# Designing a minibinder for nicotinamide-nucleotide amidase

How can a small protein grip a surface where acidic, basic and oily side chains lie close together? Polar groups that give up water need new partners, while nonpolar ones need a snug cover. That is the problem posed by this site on nicotinamide-nucleotide amidase from Micrococcales.

Target sequence: MREPAARDVVHVLTERGRTVATAESLTGGLVCAALTEVPGSSAVVRGGVVAYATEVKAAVLGVDGELLARGGAVQGEVAAQLAEGVRRVLGADVGLATTGVAGPAEQDGQPVGRVFVAVARPEGTTLRQLDLSGDRAAIREQTVSAVLALTHSLEG

Starting binder, 65 residues: QLDFSKFSDKVKFKLKERNGNPVLYIQPKEELSEKDKKKYYKIGEEFKKENGGKVVFQEYNIKIQ

Every structure and outcome here comes from computation, and no affinity has been measured. Each candidate is made from, and compared with, the working design, meaning the best one so far.

## Candidate 1

Q: What happens on changing the binder's arginine 18 to aspartate and tyrosine 60 to lysine? Arg18, on the first strand, touches target Gln81 and forms a salt bridge with Glu84. Loop residue Tyr60 has no lasting contact.

A: The candidate is predicted to bind more weakly and is dropped. Neither new residue holds on to the target. A short, acidic aspartate probably cannot replace arginine beside a glutamate.

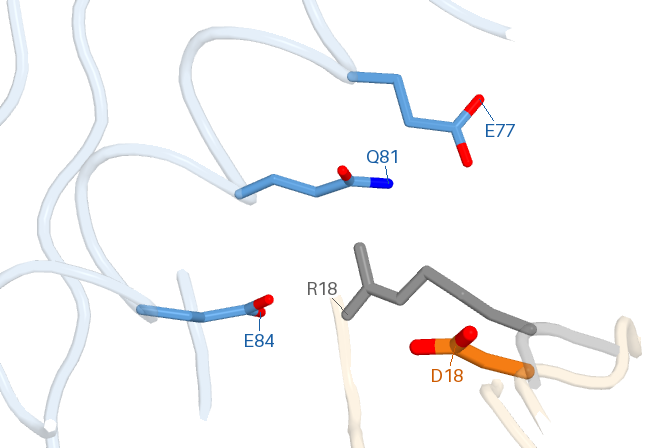
Arginine 18 to aspartate near target Glu77, Gln81 and Glu84, with the old side chain gray, the new one orange and target residues blue. Only one of the repeated predictions is pictured each time, with dashes for its possible hydrogen bonds; the text goes by what most predictions agree on, which may be fewer bonds.

## Candidate 2

Q: What about tyrosine 41 to arginine and isoleucine 62 to valine? On the binder's helix, Tyr41 hydrogen-bonds to target Thr126 and rests against Leu154. Ile62, in the tail, has no regular partner.

A: Predicted affinity is much higher, and both changes enter the working design. Val62 settles against target Leu127 and Arg128, while Arg41 still touches Leu154 but lies near the similarly charged Arg121. The tail's new packing may outweigh that repulsion, though neither change is tested alone.

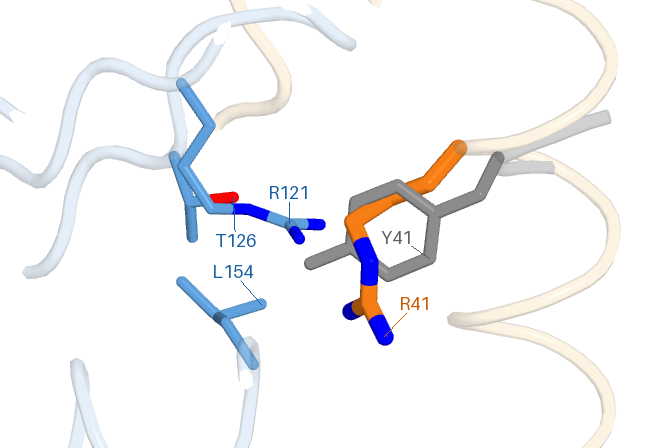
Tyrosine 41 to arginine, with target Arg121, Thr126 and Leu154.

## Candidate 3

Q: How do lysine 48 to arginine and valine 62 to phenylalanine fare? Helix residue Lys48 hydrogen-bonds to the backbone of target Pro122, and Val62 covers target Leu127 and Arg128.

A: The pair is expected to hurt and is left out. Arg48 preserves the hydrogen bond, but Phe62 finds no stable contact, suggesting that its ring fits poorly where valine sits.

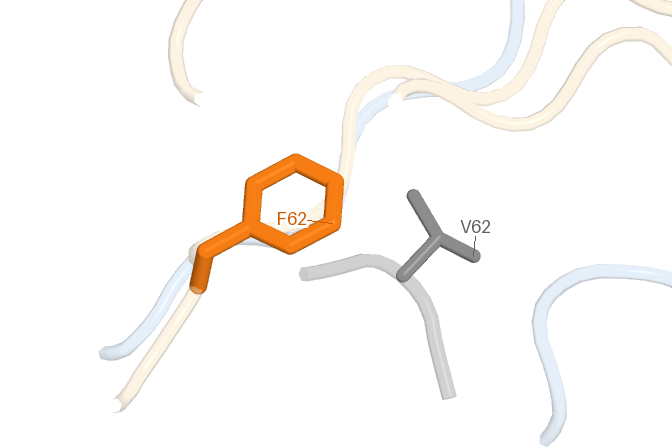
Valine 62 to phenylalanine, with the old binder overlaid on the new pose.

## Candidate 4

Q: What follows from changing valine 55 to lysine and glutamine 58 to isoleucine, both on the binder's third strand? Val55 pairs its backbone with target Thr125, and Gln58 grazes target Leu127.

A: This candidate comes out far behind in the prediction and is discarded. It cannot be placed reliably on the target, so no contacts explain the result. Disturbed strand pairing is one possibility.

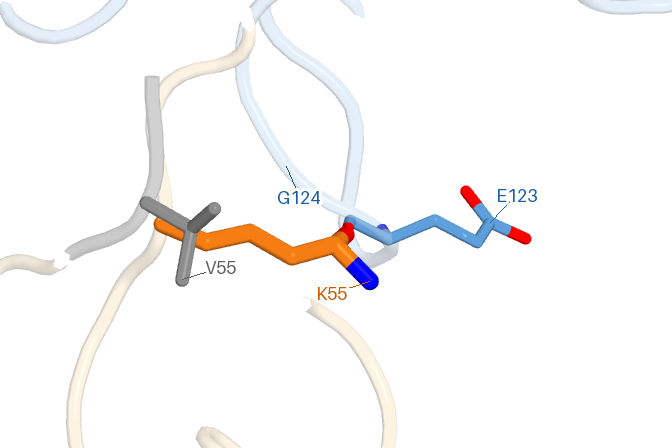
Valine 55 to lysine, with target Glu123 and Gly124.

## Candidate 5

Q: What comes of lysine 54 to arginine and lysine 63 to threonine? Lys54, on the third strand, leans on target Glu84. In the tail, Lys63 hydrogen-bonds through its backbone to target Gln129 and sits near the target's positive Arg114.

A: The result is predicted to bind more tightly and becomes the working design. Arg54 forms salt bridges with target Glu77 and Glu84, plausibly because its broad guanidinium group can serve both. Thr63 adds a hydrogen bond to target Gln129 and removes the charge near Arg114.

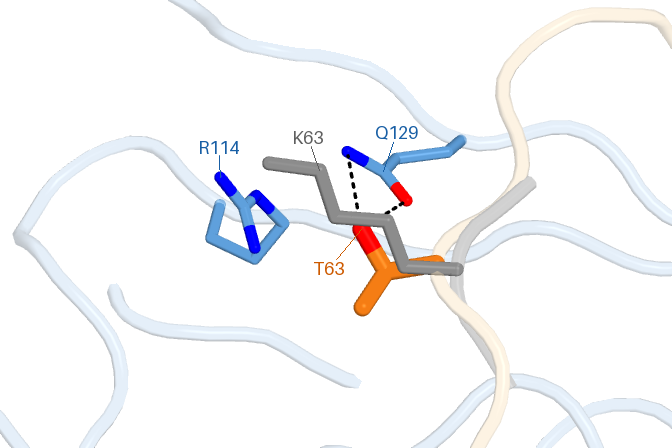
Lysine 63 to threonine, with target Arg114 and Gln129.

## Candidate 6

Q: What if lysine 48 to arginine accompanies glutamine 58 to valine? Lys48 bonds to the backbone of target Pro122, and Gln58 now lies against target Leu127.

A: Predicted affinity is much lower, so neither stays. Arg48 reaches the backbones of both Pro122 and Glu123 on the target, but Val58 only brushes Leu127. Binder Arg18 also loses a salt bridge to target Asp64. These losses may outweigh the added hydrogen bond.

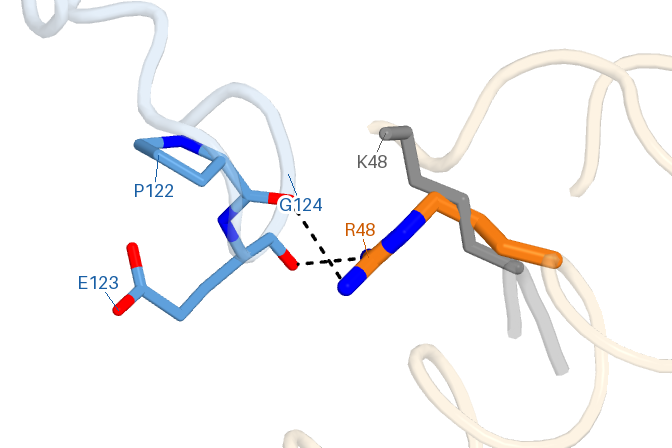
Lysine 48 to arginine, with target Pro122, Glu123 and Gly124.

## Candidate 7

Q: How does the tail respond to threonine 63 to lysine and glutamine 65 to asparagine? Thr63 hydrogen-bonds to target Gln129, and Gln65 skims target Gln75.

A: Predicted binding is about the same, and the working design stands. Lys63, again near target Arg114, retains only the backbone bond to Gln129, while Asn65 grazes target Val74 and Gln110. This hints that Arg54 supplies most of the gain in candidate 5.

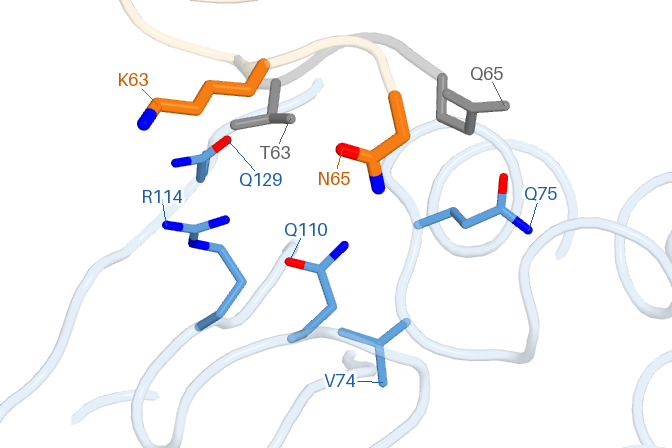
Threonine 63 to lysine and glutamine 65 to asparagine, with target Val74, Gln75, Gln110, Arg114 and Gln129.

## Candidate 8

Q: What do arginine 54 to leucine and phenylalanine 57 to tyrosine do? Arg54 bridges target Glu77 and Glu84. Further along the strand, Phe57 pairs its backbone with target Thr125 and Leu127.

A: They make a much poorer predicted binder and are set aside. Tyr57 maintains the pairing and touches target Gly124. Leu54 still meets target Glu84 but cannot form salt bridges, the likelier source of the loss.

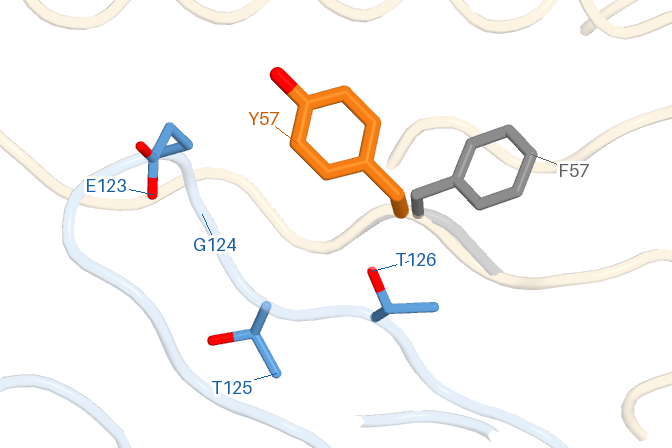
Phenylalanine 57 to tyrosine, with target Glu123 through Thr126.

## Candidate 9

Q: What about lysine 6 to glutamate and phenylalanine 7 to leucine? Both old residues occupy a binder loop without consistent target contact.

A: The prediction is roughly level, and neither change is adopted. The new residues also stay clear of the target, which probably explains the tie.

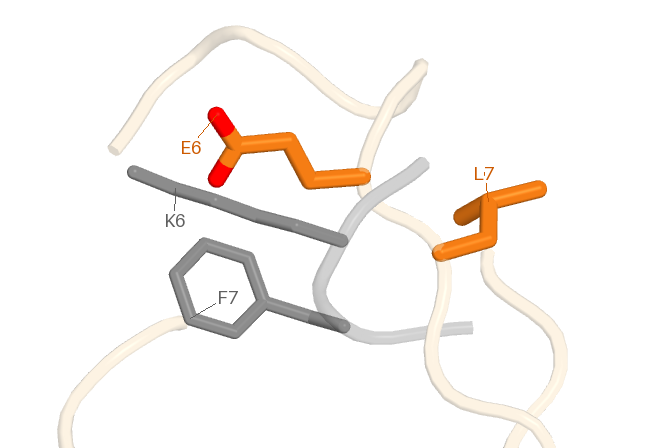
Lysine 6 to glutamate and phenylalanine 7 to leucine, with no target residue near enough to draw.

## Candidate 10

Q: How does lysine 48 to arginine combine with arginine 54 to leucine? The old residues engage the target's Pro122 backbone and its Glu77 and Glu84, respectively.

A: The combination is expected to hurt greatly and is rejected. Arg48 keeps the backbone bond, but Leu54 merely touches target Glu84. Binder Arg18 switches its salt bridge from target Asp64 to Glu84, apparently without making up for Arg54.

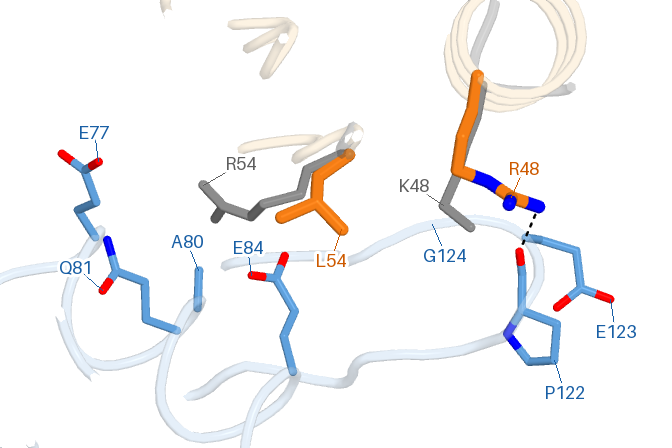
Lysine 48 to arginine and arginine 54 to leucine, with target residues including Glu77, Glu84 and Pro122.

## Candidate 11

Q: What results from glutamate 45 to methionine and glutamate 59 to lysine? Helix residue Glu45 touches the target's likewise negative Glu123. Glu59, just past the third strand, contacts target Thr126, pairs backbones with Leu127 and forms a salt bridge with Arg128.

A: This version is predicted to bind far more weakly and is dropped. The binder shifts, with Met45 still touching target Glu123 and Lys59 still paired with Leu127. Placing a positive charge beside target Arg128 likely costs more than relieving the repulsion at Glu123 gains.

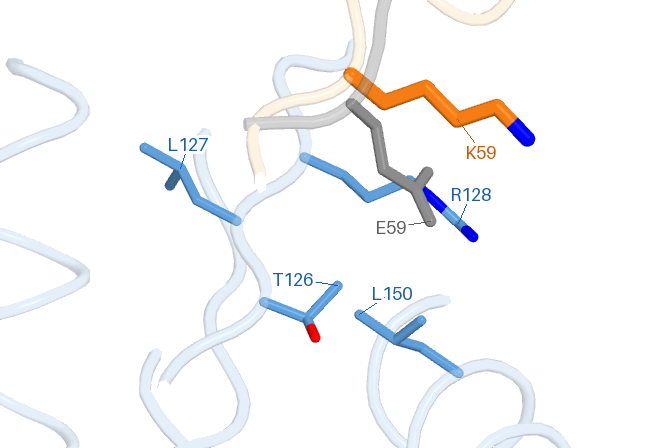
Glutamate 59 to lysine, with target Thr126, Leu127, Arg128 and Leu150.

## Candidate 12

Q: How do arginine 54 to lysine and asparagine 61 to threonine compare with the working design? Arg54 spans target Glu77 and Glu84, while tail residue Asn61 just reaches target Gln129.

A: They come out far behind in the prediction and are not kept. Thr61 rests against target Gln129, and Lys54 touches target Glu84 without either salt bridge. Positive charge alone seems insufficient here.

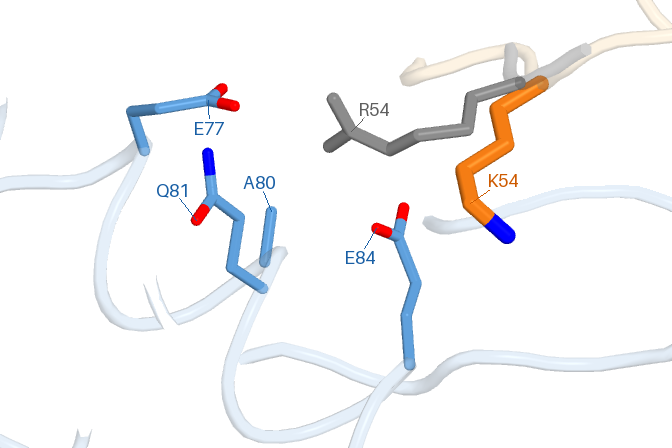
Arginine 54 to lysine, with target Glu77, Ala80, Gln81 and Glu84.

## Candidate 13

Q: What happens with glutamate 59 to proline and valine 62 to isoleucine? Glu59 bonds to the target's Leu127 backbone and Arg128 side chain, and Val62 lies against both residues.

A: Predicted affinity is far lower, so the working design holds. Ile62 contacts target Leu127, Arg128 and Gln129, but Pro59 hardly reaches the first two. Proline lacks both a backbone NH and a charge, which could explain the lost bonds.

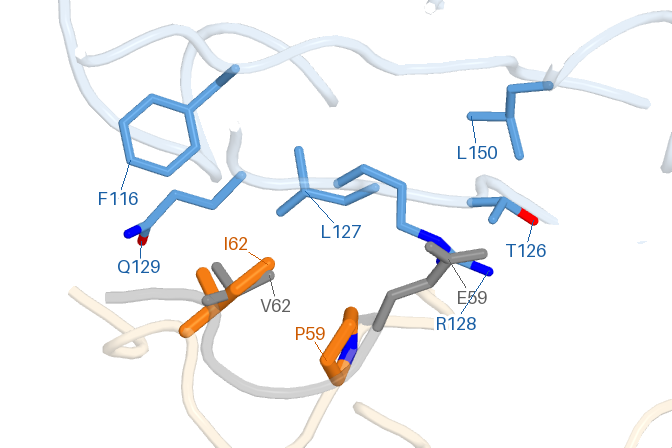
Glutamate 59 to proline and valine 62 to isoleucine, with target residues including Leu127, Arg128 and Gln129.

## Candidate 14

Q: What about arginine 54 to methionine and glutamate 59 to histidine? Arg54 forms salt bridges with target Glu77 and Glu84, and Glu59 with target Arg128.

A: This is a much poorer predicted binder, and it is discarded. Met54 touches target Glu84, while His59 keeps the backbone pairing and touches target Arg128. Those salt bridges are gone, and simple contact appears a poor substitute.

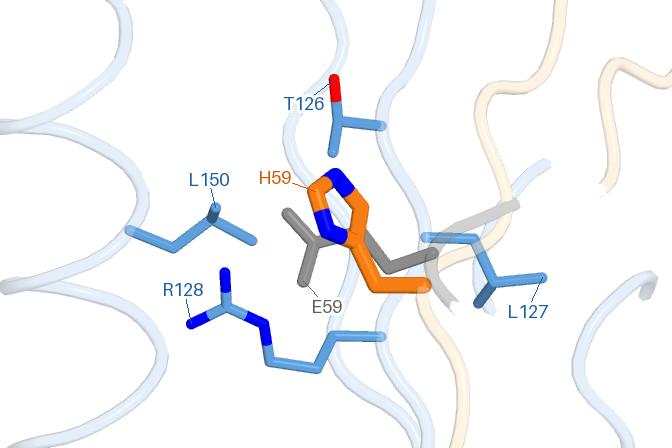
Glutamate 59 to histidine, with target Thr126, Leu127, Arg128 and Leu150.

## Candidate 15

Q: What if glutamate 59 to histidine comes with phenylalanine 57 to leucine? Both old residues pair with the target's backbone, and Glu59 also attracts target Arg128.

A: The candidate is predicted to bind more weakly and is passed over. Backbone pairing survives, and His59 lies against target Thr126 and Arg128 without a salt bridge. The milder loss than in candidate 14 may reflect keeping Arg54.

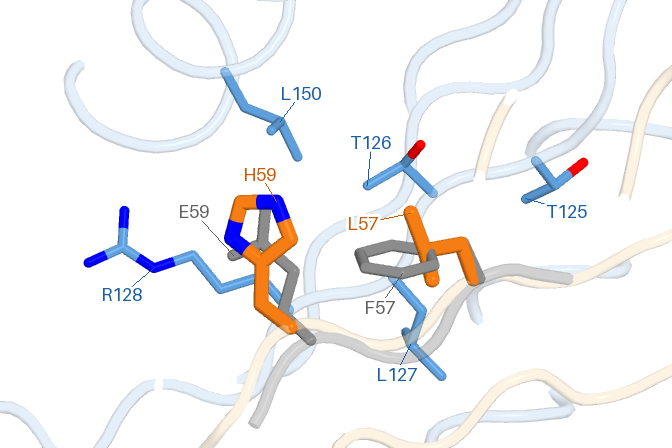
Glutamate 59 to histidine and phenylalanine 57 to leucine, with target Thr125 through Arg128 and Leu150.

## Candidate 16

Q: What follows from arginine 41 to aspartate and valine 55 to threonine? Arg41 touches target Leu154 near Arg121, and Val55 pairs with the backbone of target Thr125.

A: The changes are expected to hurt substantially, and neither is retained. Asp41 gains a salt bridge with target Arg121 and touches Glu123, but leaves Leu154. Thr55 stays paired. Lost nonpolar contact or a more polar strand could be responsible, but the contacts do not settle it.

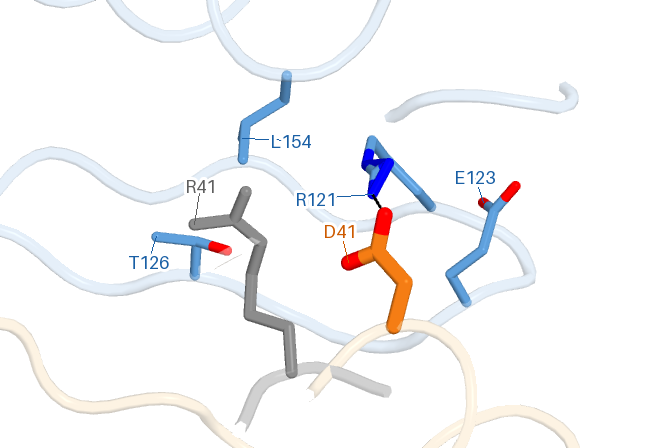
Arginine 41 to aspartate, with target Arg121, Glu123, Thr126 and Leu154.

## What the predictions favor

The best design overall is candidate 5, a far better predicted binder than the start, with a confidently modelled interface. It carries tyrosine 41 to arginine, lysine 54 to arginine, isoleucine 62 to valine and lysine 63 to threonine.

Final sequence: QLDFSKFSDKVKFKLKERNGNPVLYIQPKEELSEKDKKKYRKIGEEFKKENGGRVVFQEYNVTIQ

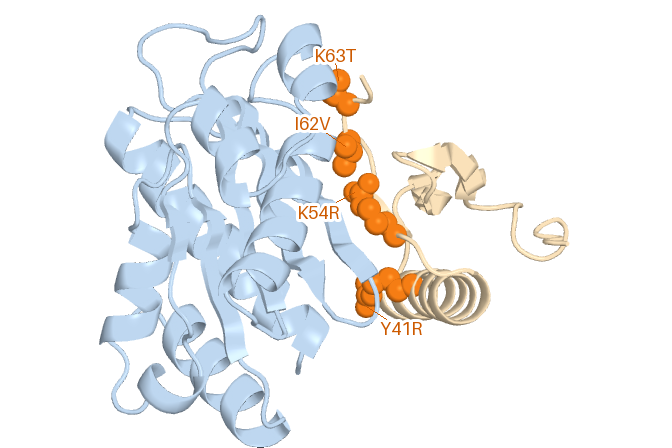
The final complex, with the target pale blue, the binder pale orange and side chains that differ from the start as orange spheres.

The predictions favor a binder whose backbone at positions 55, 57 and 59 pairs with target Thr125 and Leu127, flanked by complementary charges. The most consistent preferences are arginine at 54, facing target Glu77 and Glu84, and glutamate at 59, facing target Arg128. More tentatively, they favor a compact aliphatic residue at 62 and a side chain at 41 long enough to reach target Leu154. Positions 6, 7, 63 and 65 appear tolerant.

Because the changes all come in pairs, each preference is an inference. With that caution, the predictions argue against replacing Arg54, even with lysine, and against removing or reversing the charge at 59. Candidates with aspartate at 18 or 41, arginine at 48, a polar residue at 55, valine or isoleucine at 58, or phenylalanine at 62 also fall behind in the prediction.